# Binding a mixed greasy and charged face on a bacterial histidine kinase

## The site and the starting design

This site poses two chemical problems at once. Its centre is greasy, with exposed phenylalanine and methionine side chains that want to be buried. Around them sit acidic residues on one side and lysines on the other, so a binder must cover the grease while placing the right charge at each edge. The target is a bacterial histidine kinase, and the sequence may be just one of its domains. Every structure and outcome described here is a computational prediction; none comes from an assay.

Target sequence: MKKVLIIEDDSFIQEMFAEKFAKYDAITLNARTSAKGEKIAKEEMPDMIILDLVLPDGDGLELLKRLKSNAETKHIKVIVITNMDSKEKMEEALSLGVEDYFIKTNESFMSVVKMIKTYLGLKDAK

Starting design, a 65-residue minibinder: MSIDEEFIEELRELLKEFFNGDISYDDVRELFRIVKEVFEENKDNEKVEDKLYNLFWEYITKRSQ

The two are predicted to dock like this:
């Protein structure tokens, strides 16, 4: 069973992912803060993290640095999906080894879902 | 009534009222839950359901700019 941790402070966005992935052979784990996201990543060891850099308790890039410097979590695949449209932040995230960096308003929801399914190796819906 | 492309366009017009301030973020969230429940009862049009998700995503993410 594949596990996707979604670190995102908007509960409506969290609900959209949870509802959509409930139909796949995958589990969504949800964190609305950087601190809770870090705790869940260490405890659950998800197959992938979807990370928003704009979080209420700090810069998600600092969380990314901690995850990539920790031997237990550094291999977890990370995709950044955020409204942070900063070349500097994007380049830093990519240098830390995230799989991709997307701006929310440039992506449709289903294009994001399909990317997640592809990175996890999930089958397309019937 | 089947949920189809015409329904999606009617829903798009309603969501424009969100940007006018006539309906709230919580109202949009509740509308999403209602429409999704109706889709689950029909169980037959994944392409239309995907467009529904894309539509709500479009309006939600514009708030964070």
């Amino acid at each position: 069973m594949k596990k996707v941790l979604i670190i995102e402070d908007d509960s409506f966005i969290q609900e959209m992912f949870a509802e959509k992935f409930a139909k796949y052979d995958a589990i969504t784990l949800n964190a609305r803060t950087s601190a809770k996201g870090e705790k869940i990543a260490k405890e659950e060891m998800p197959d992938m993290i979807i990370l928003d850099l704009v979080l209420p308790d700090g810069d998600g890039l600092e969380l990314l640095k901690r995850l990539k410097s920790n031997a237990e979590t550094k291999h977890i695949k990370v995709i950044v999906i955020t409204n942070m449209d900063s070349k500097e932040k994007m380049e830093e995230a990519l240098s830390l080894g995230v799989e991709d960096y997307f701006i929310k308003t440039n992506e449709s929801f289903m294009s994001v879902v399909k990317m997640i399914k592809t990175y996890l190796g999930l089958k397309d819906a019937k | 009534m089947s949920i189809d492309e015409e329904f999606i366009e009617e829903l798009r017009e309603l969501l424009k009222e969100f940007f006018n301030g006539d309906i709230s973020y919580d109202d949009v969230r509740e509308l999403f839950r209602i429409v999704k429940e109706v889709f689950e009862e029909n169980k037959d049009n994944e392409k239309v359901e995907d467009k529904l998700y894309n539509l709500f995503w479009e309006y939600i993410t514009k708030r964070s700019q």

The binder meets the target through two helices. On helix 2, Arg29 and Arg33 pair with the target's Glu15, Lys36 pairs with its Glu19, and Tyr25 and Phe32 cover its Phe12. On helix 3, Tyr53, Trp57 and Ile60 cover greasy target residues, Asp50 and Glu49 pair with its Lys20 and Lys23, and Asn54 hydrogen-bonds to its backbone at Phe109 and Met110. This design is the first baseline.

## Helix 3 and the arginine facing Ser11

The first mutant carries Glu49→Leu and Ser64→Gln, both on helix 3. Regarding the target, it is predicted to be a better binder than the baseline, and both replacements are carried forward. Glu49 gives up its salt bridge with the target's Lys23, and Leu49 touches nothing there. Residue 64 trades a hydrogen bond to the target's Asn83 for one to its Lys104, while the backbone of the binder's Thr61 now bonds to Asn83. The longer, still polar Gln probably helps by reaching Lys104, though the two replacements are not separated.

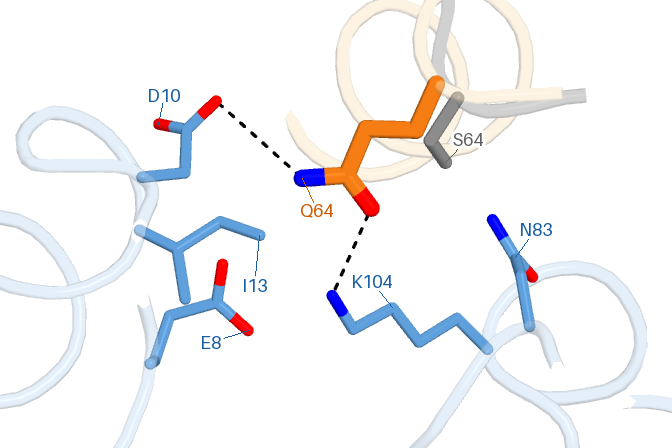
Close-up of Ser64→Gln, with the old side chain in gray, the new one in orange and target residues, including Asn83 and Lys104, in blue. These views use one predicted model apiece and draw its polar contacts as dashes; only those that persist from model to model count as bonds in the text.

The next mutant combines Arg29→Gly on helix 2 with Tyr53→Trp and Asn54→Gln on helix 3. Given these replacements, the model expects binding that is greatly diminished, so the baseline stands. In the baseline, Arg29 bonds to the target's Ser11 and pairs with its Glu15, Tyr53 covers Met16, Lys20 and Phe109, and Asn54 holds the backbone at Phe109 and Met110. The mutant has no reliably predicted placement, so its new contacts cannot be read. Glycine has no side chain to replace arginine's charge, a likely part of the loss.

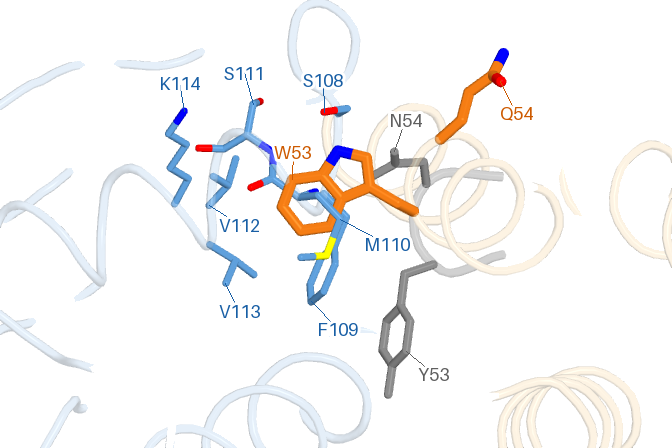
Close-up of Tyr53→Trp and Asn54→Gln, laid onto the earlier design's pose, with target residues including Ser108, Phe109 and Met110.

Another mutant carries Arg29→Glu and Glu40→Tyr on helix 2, with Phe56→Leu on helix 3. Note that this combination is expected to weaken the complex severely; it is not kept. Glu29 still bonds to the target's Ser11 and touches its Phe12, but the salt bridge with Glu15 is gone, and the binder's Arg33 loses its own. Tyr40 removes a negative charge lying near the target's Glu19 without making a contact, and Leu56 still meets Phe12. The simplest inference is that an acid at position 29 repels Glu15.

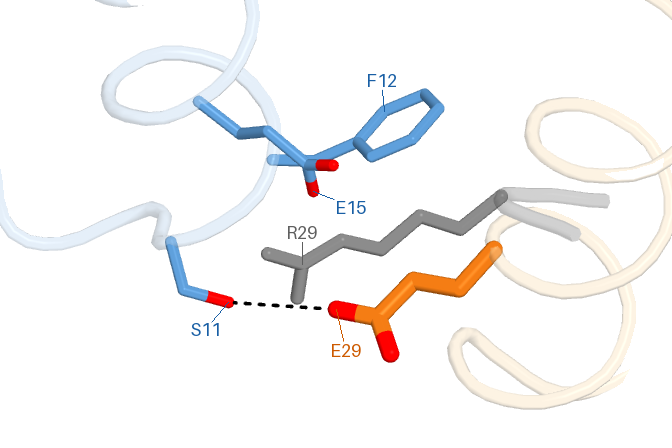
Close-up of Arg29→Glu, with the target's Ser11, Phe12 and Glu15.

## Phe12 and the aromatic patch

Here Val28→Leu on helix 2 comes with Leu55→Ala on helix 3. The model predicts that this mutant binds the target less tightly than the baseline, which is retained. Val28 only grazes the target's Phe12, whereas Leu28 rests firmly against it; residue 55 has no target contact before or after. The contacts, which if anything increase, do not explain the loss.

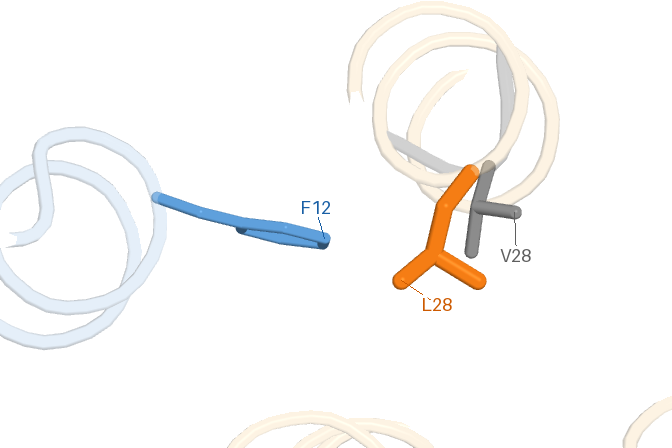
Close-up of Val28→Leu, with the target's Phe12.

Arg29→Asp on helix 2 is then joined by Asp50→Glu and Tyr53→Phe on helix 3. Per the model, binding moves sharply downward relative to the baseline, and nothing is carried forward. Asp29 loses every contact arginine had with Ser11, Phe12 and Glu15, and the binder's Tyr25 also lets go of the target's Asp10 and Phe12. Glu50 keeps the salt bridge with Lys20 and the contact with Met110, and Phe53 still covers Met16 and Phe109. Losing the positive charge opposite Glu15 is the likeliest cause, although the three replacements are tested together.

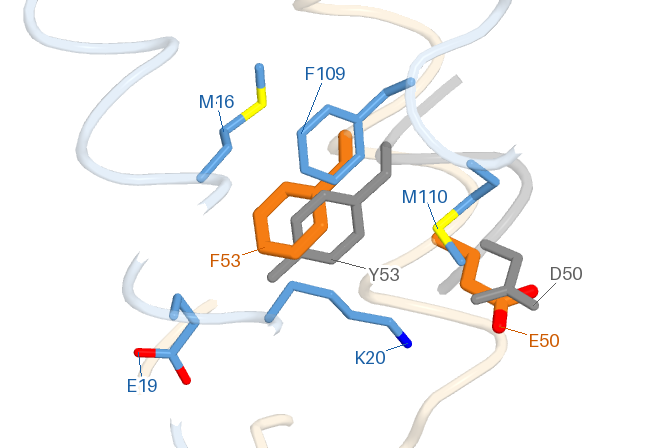
Close-up of Tyr53→Phe and Asp50→Glu, with target residues including Met16, Lys20, Phe109 and Met110.

Tyr53→Phe appears again, now with Asp27→Ala on helix 2 and Leu49→Val on helix 3. Once these are made, the binder is predicted to grip the target more tightly than the baseline does, and the mutant becomes the new baseline with all three replacements. Phe53 keeps tyrosine's contacts with the target's Met16, Lys20 and Phe109 and adds one with Glu19. Residues 27 and 49 touch nothing on the target in either version. Phe53 remains aromatic, which probably suits this greasy patch, but the gain belongs to the trio.

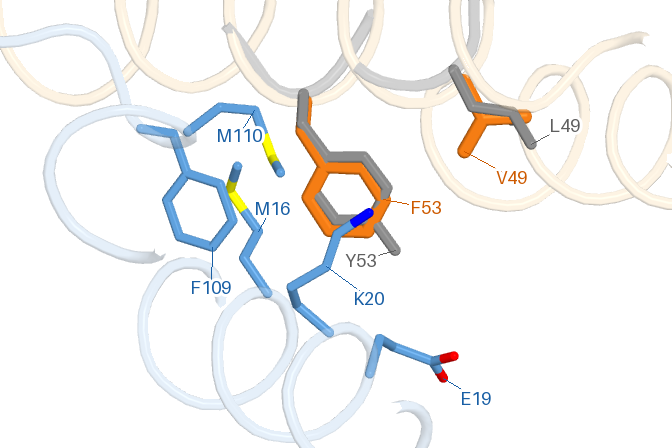
Close-up of Tyr53→Phe and Leu49→Val, with target residues including Met16, Glu19, Lys20 and Phe109.

## Helix 1 and the Trp57 contact

Two replacements fall on helix 1, Ile8→Val and Phe18→Arg. Regarding the target, this mutant is predicted to be a worse binder than the baseline, which stays in place. Neither position contacts the target before or after, so the interface offers no explanation. Swapping greasy Phe18 for a charged arginine may disturb the binder itself, but that is only an inference.

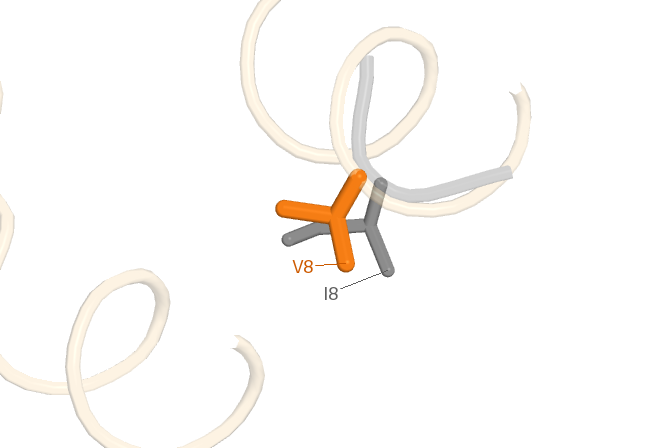
Close-up of Ile8→Val, where no target residue is close enough to be drawn.

The following mutant has Arg29→Gln on helix 2, with Trp57→Leu and Gln64→Tyr on helix 3. Given these replacements, the model expects much poorer binding, and the baseline is unchanged. Trp57 normally covers the target's Ile13, Ile81 and Phe109 and hydrogen-bonds to its backbone at Lys104 and Glu107; Gln64 bonds to Lys104. The mutant's placement is too uncertain to show what replaces these contacts. Leucine cannot form tryptophan's side-chain hydrogen bonds, and glutamine lacks arginine's charge, so both may contribute.

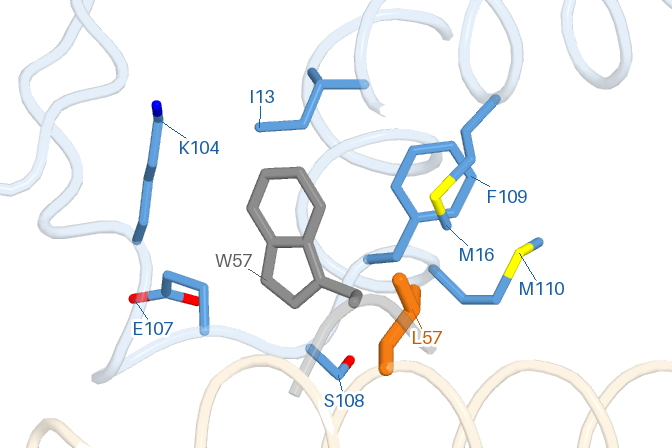
Close-up of Trp57→Leu, laid onto the earlier design's pose, with target residues including Ile13, Lys104, Glu107 and Phe109.

## Val28 and positions away from the target

Val28→Leu returns on helix 2, paired with Lys47→Glu on helix 3. Note that the pair is expected to weaken the complex by a large margin, so neither is adopted. Leu28 again makes a fuller contact with the target's Phe12, and residue 47 has none in either form. The contact gained runs against the predicted outcome and leaves it unexplained.

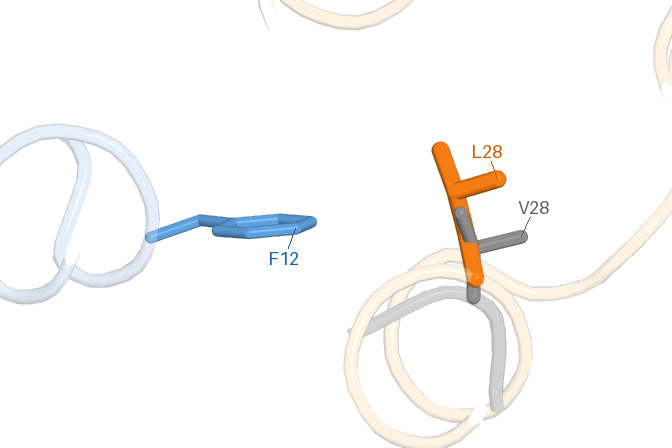
Close-up of Val28→Leu beside the target's Phe12, in the mutant that also carries Lys47→Glu.

Lys47→Glu is also tried with Glu6→Lys on helix 1 and Leu55→Val on helix 3. This mutant is predicted to bind about as tightly as the baseline, which is kept. None of the three positions touches the target, which fits the small effect, although the binder's Glu40 loses its salt bridge with the target's Lys23. Since Lys47→Glu is tolerated in this company, suspicion in the previous mutant shifts towards Leu28.

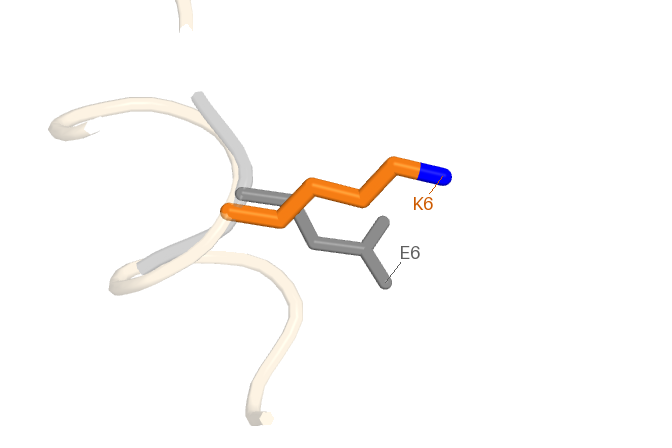
Close-up of Glu6→Lys, where no target residue is close enough to be drawn.

Val35→Ala on helix 2 is combined with Lys51→Leu on helix 3. Per the model, binding moves downward relative to the baseline, and the mutant is set aside. Neither residue meets the target in either version. The binder's Arg33 loses some contact with the target's Glu15 but keeps its salt bridge, a change too small to account for the result with any confidence.

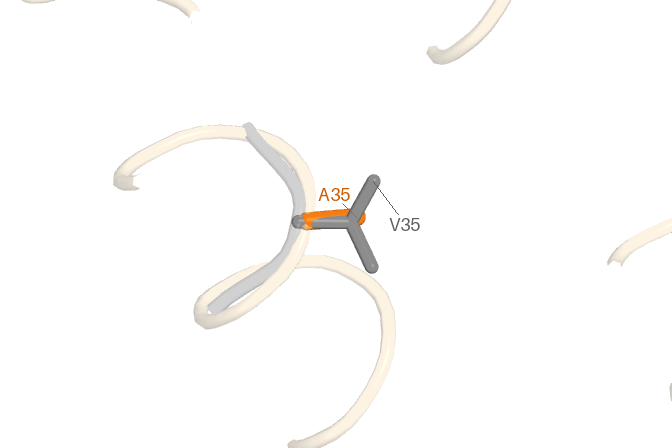
Close-up of Val35→Ala, where no target residue is close enough to be drawn.

A further mutant brings together Glu10→Ala on helix 1 and Leu31→Val and Ile34→Asp on helix 2. Once these are made, the binder is predicted to grip the target more loosely than the baseline does, so none is carried forward. All three positions lack target contacts throughout, and the binder's Gln65 even gains one with Asn83. The interface does not explain the loss; a charged Asp in place of greasy Ile34 may unsettle the binder's own packing.

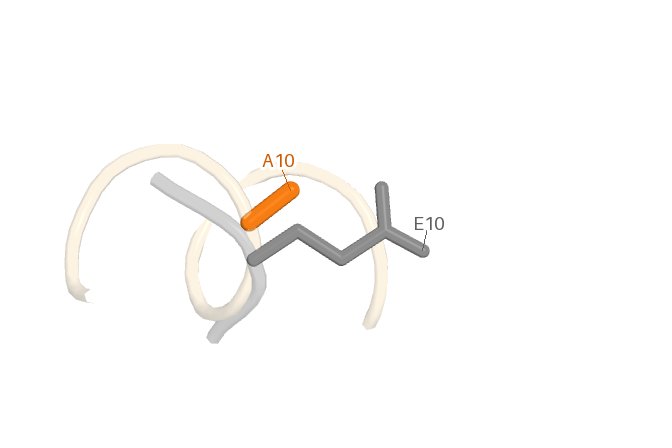
Close-up of Glu10→Ala, where no target residue is close enough to be drawn.

Val28→Leu now joins Asp4→Lys on helix 1 and Lys43→Pro in a loop. Regarding the target, the mutant is modelled as a worse binder than the baseline, which persists. Leu28 once more presses on the target's Phe12, while residues 4 and 43 stay clear of the target. As before, the contacts give no reason for the loss.

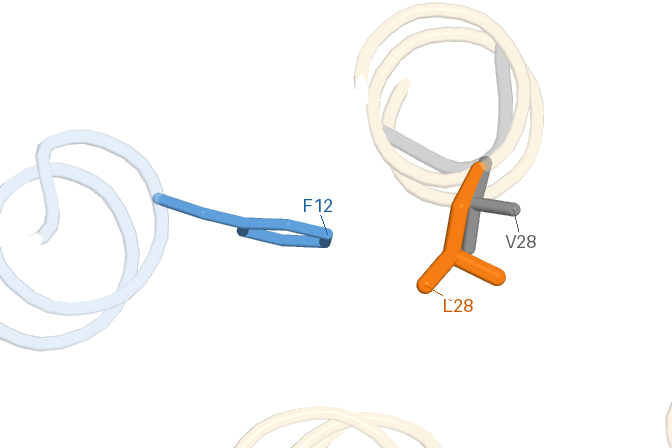
Close-up of Val28→Leu beside the target's Phe12, in the mutant that also carries Asp4→Lys and Lys43→Pro.

## Helix 2 against Phe12, Glu15 and Glu19

Phe32→Tyr on helix 2 is tested with Ile60→Val and Gln64→Ile on helix 3. Given this set, the model expects diminished binding, and the baseline remains. Tyr32 keeps phenylalanine's contacts with the target's Phe12 and Met16 and adds Glu15 and Glu19, including a hydrogen bond to Glu19. Val60 still covers Phe12 and Ile13. Ile64, however, loses the hydrogen bond to Lys104, and Thr61's backbone loses its bond to Asn83. A greasy side chain cannot replace glutamine's polar contact, which may outweigh the gains.

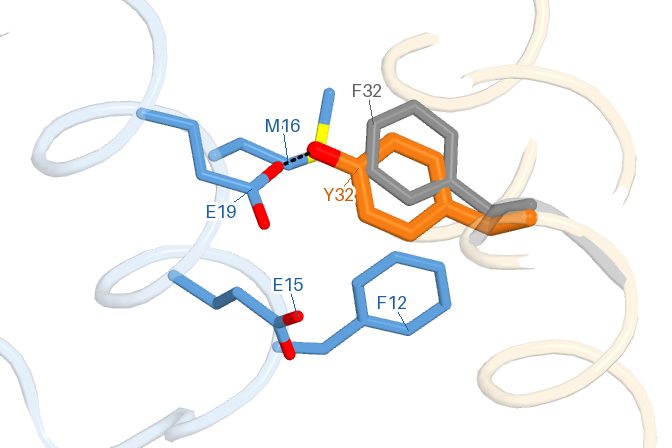
Close-up of Phe32→Tyr, with the target's Phe12, Glu15, Met16 and Glu19.

Val28→Leu is next paired with Glu6→Lys on helix 1. Note that the pair is expected to weaken the complex greatly; the baseline holds. Leu28 gains its usual contact with the target's Phe12, residue 6 touches nothing, and Arg33 loses some contact with Glu15. Glu6→Lys is tolerated in an earlier combination, so Leu28 is again the likelier culprit, perhaps because its extra bulk fits poorly.

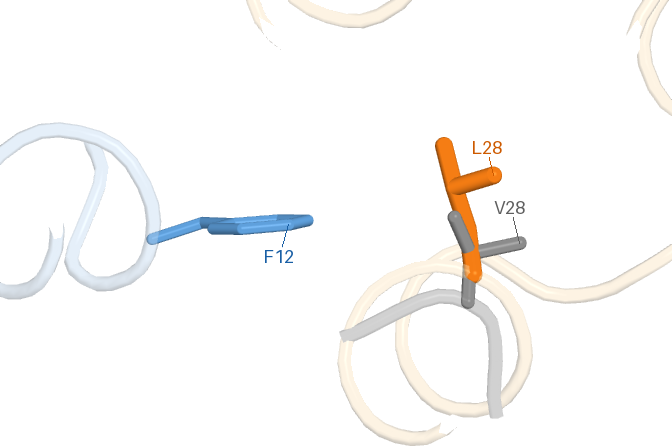
Close-up of Val28→Leu beside the target's Phe12, in the mutant that also carries Glu6→Lys.

Arg33→Glu on helix 2 is combined with Phe56→Met on helix 3. This mutant is predicted to bind the target far less tightly than the baseline, and neither replacement is kept. Glu33 loses arginine's salt bridge with the target's Glu15, and Met56 leaves Phe12 for Met16. Tyr25 also loses Asp10, and Arg29 its bond to Ser11's backbone. Placing an acid near Glu15 probably causes repulsion, though Met56 may share the blame.

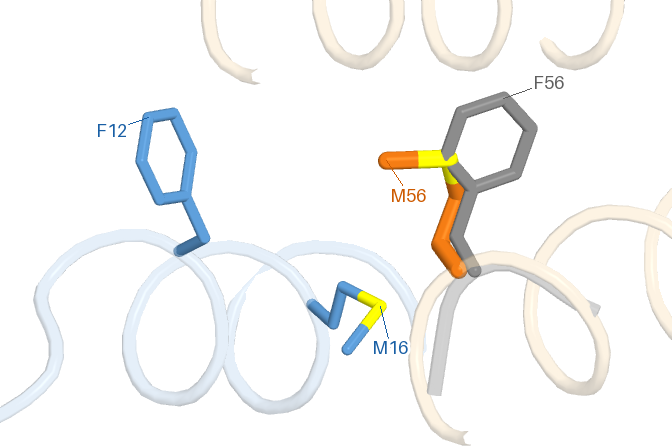
Close-up of Phe56→Met, with the target's Phe12 and Met16.

## What this target wants from a binder

The best design overall is the baseline set by Asp27→Ala, Leu49→Val and Tyr53→Phe, which also retains Ser64→Gln. It is predicted to bind far better than the starting design.

Final design: MSIDEEFIEELRELLKEFFNGDISYDAVRELFRIVKEVFEENKDNEKVVDKLFNLFWEYITKRQQ

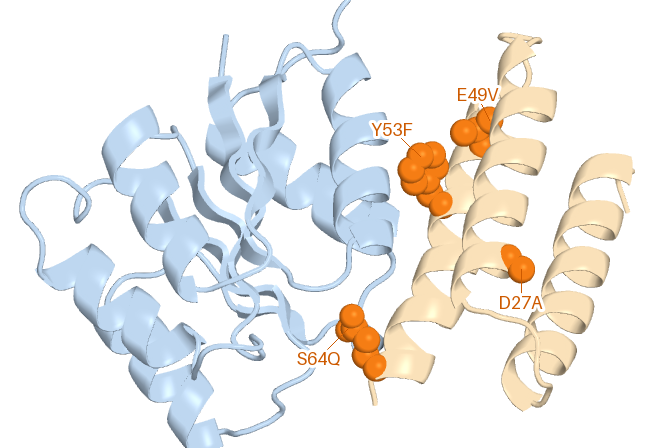
The whole final complex, with the target in pale blue, the binder in pale orange and the side chains that differ from the start as orange spheres.

The predictions favor a positive charge on helix 2 opposite the target's Glu15. Every replacement of Arg29, whether Gly, Glu, Asp or Gln, falls in a much weaker mutant, as does Arg33→Glu; each has companions, but the pattern is consistent. Acids here are best avoided.

Position 53 favors an aromatic side chain against Met16 and Phe109. Phe appears in both a better and a much worse mutant, the latter also lacking Arg29, while Trp is tried only in poor company. Trp57 is worth keeping for its broad greasy contact and its hydrogen bonds to the target's backbone, though its replacement is never tested alone. At position 64, a polar Gln that reaches Lys104 looks preferable to Ile or Tyr, with the same caution.

Val28 is best left alone: Leu gains contact with Phe12, yet all four mutants carrying it are predicted to be weaker. More contact is therefore no guarantee of better binding. Positions that never touch the target still matter, since several mutants changed only there are also predicted to lose affinity.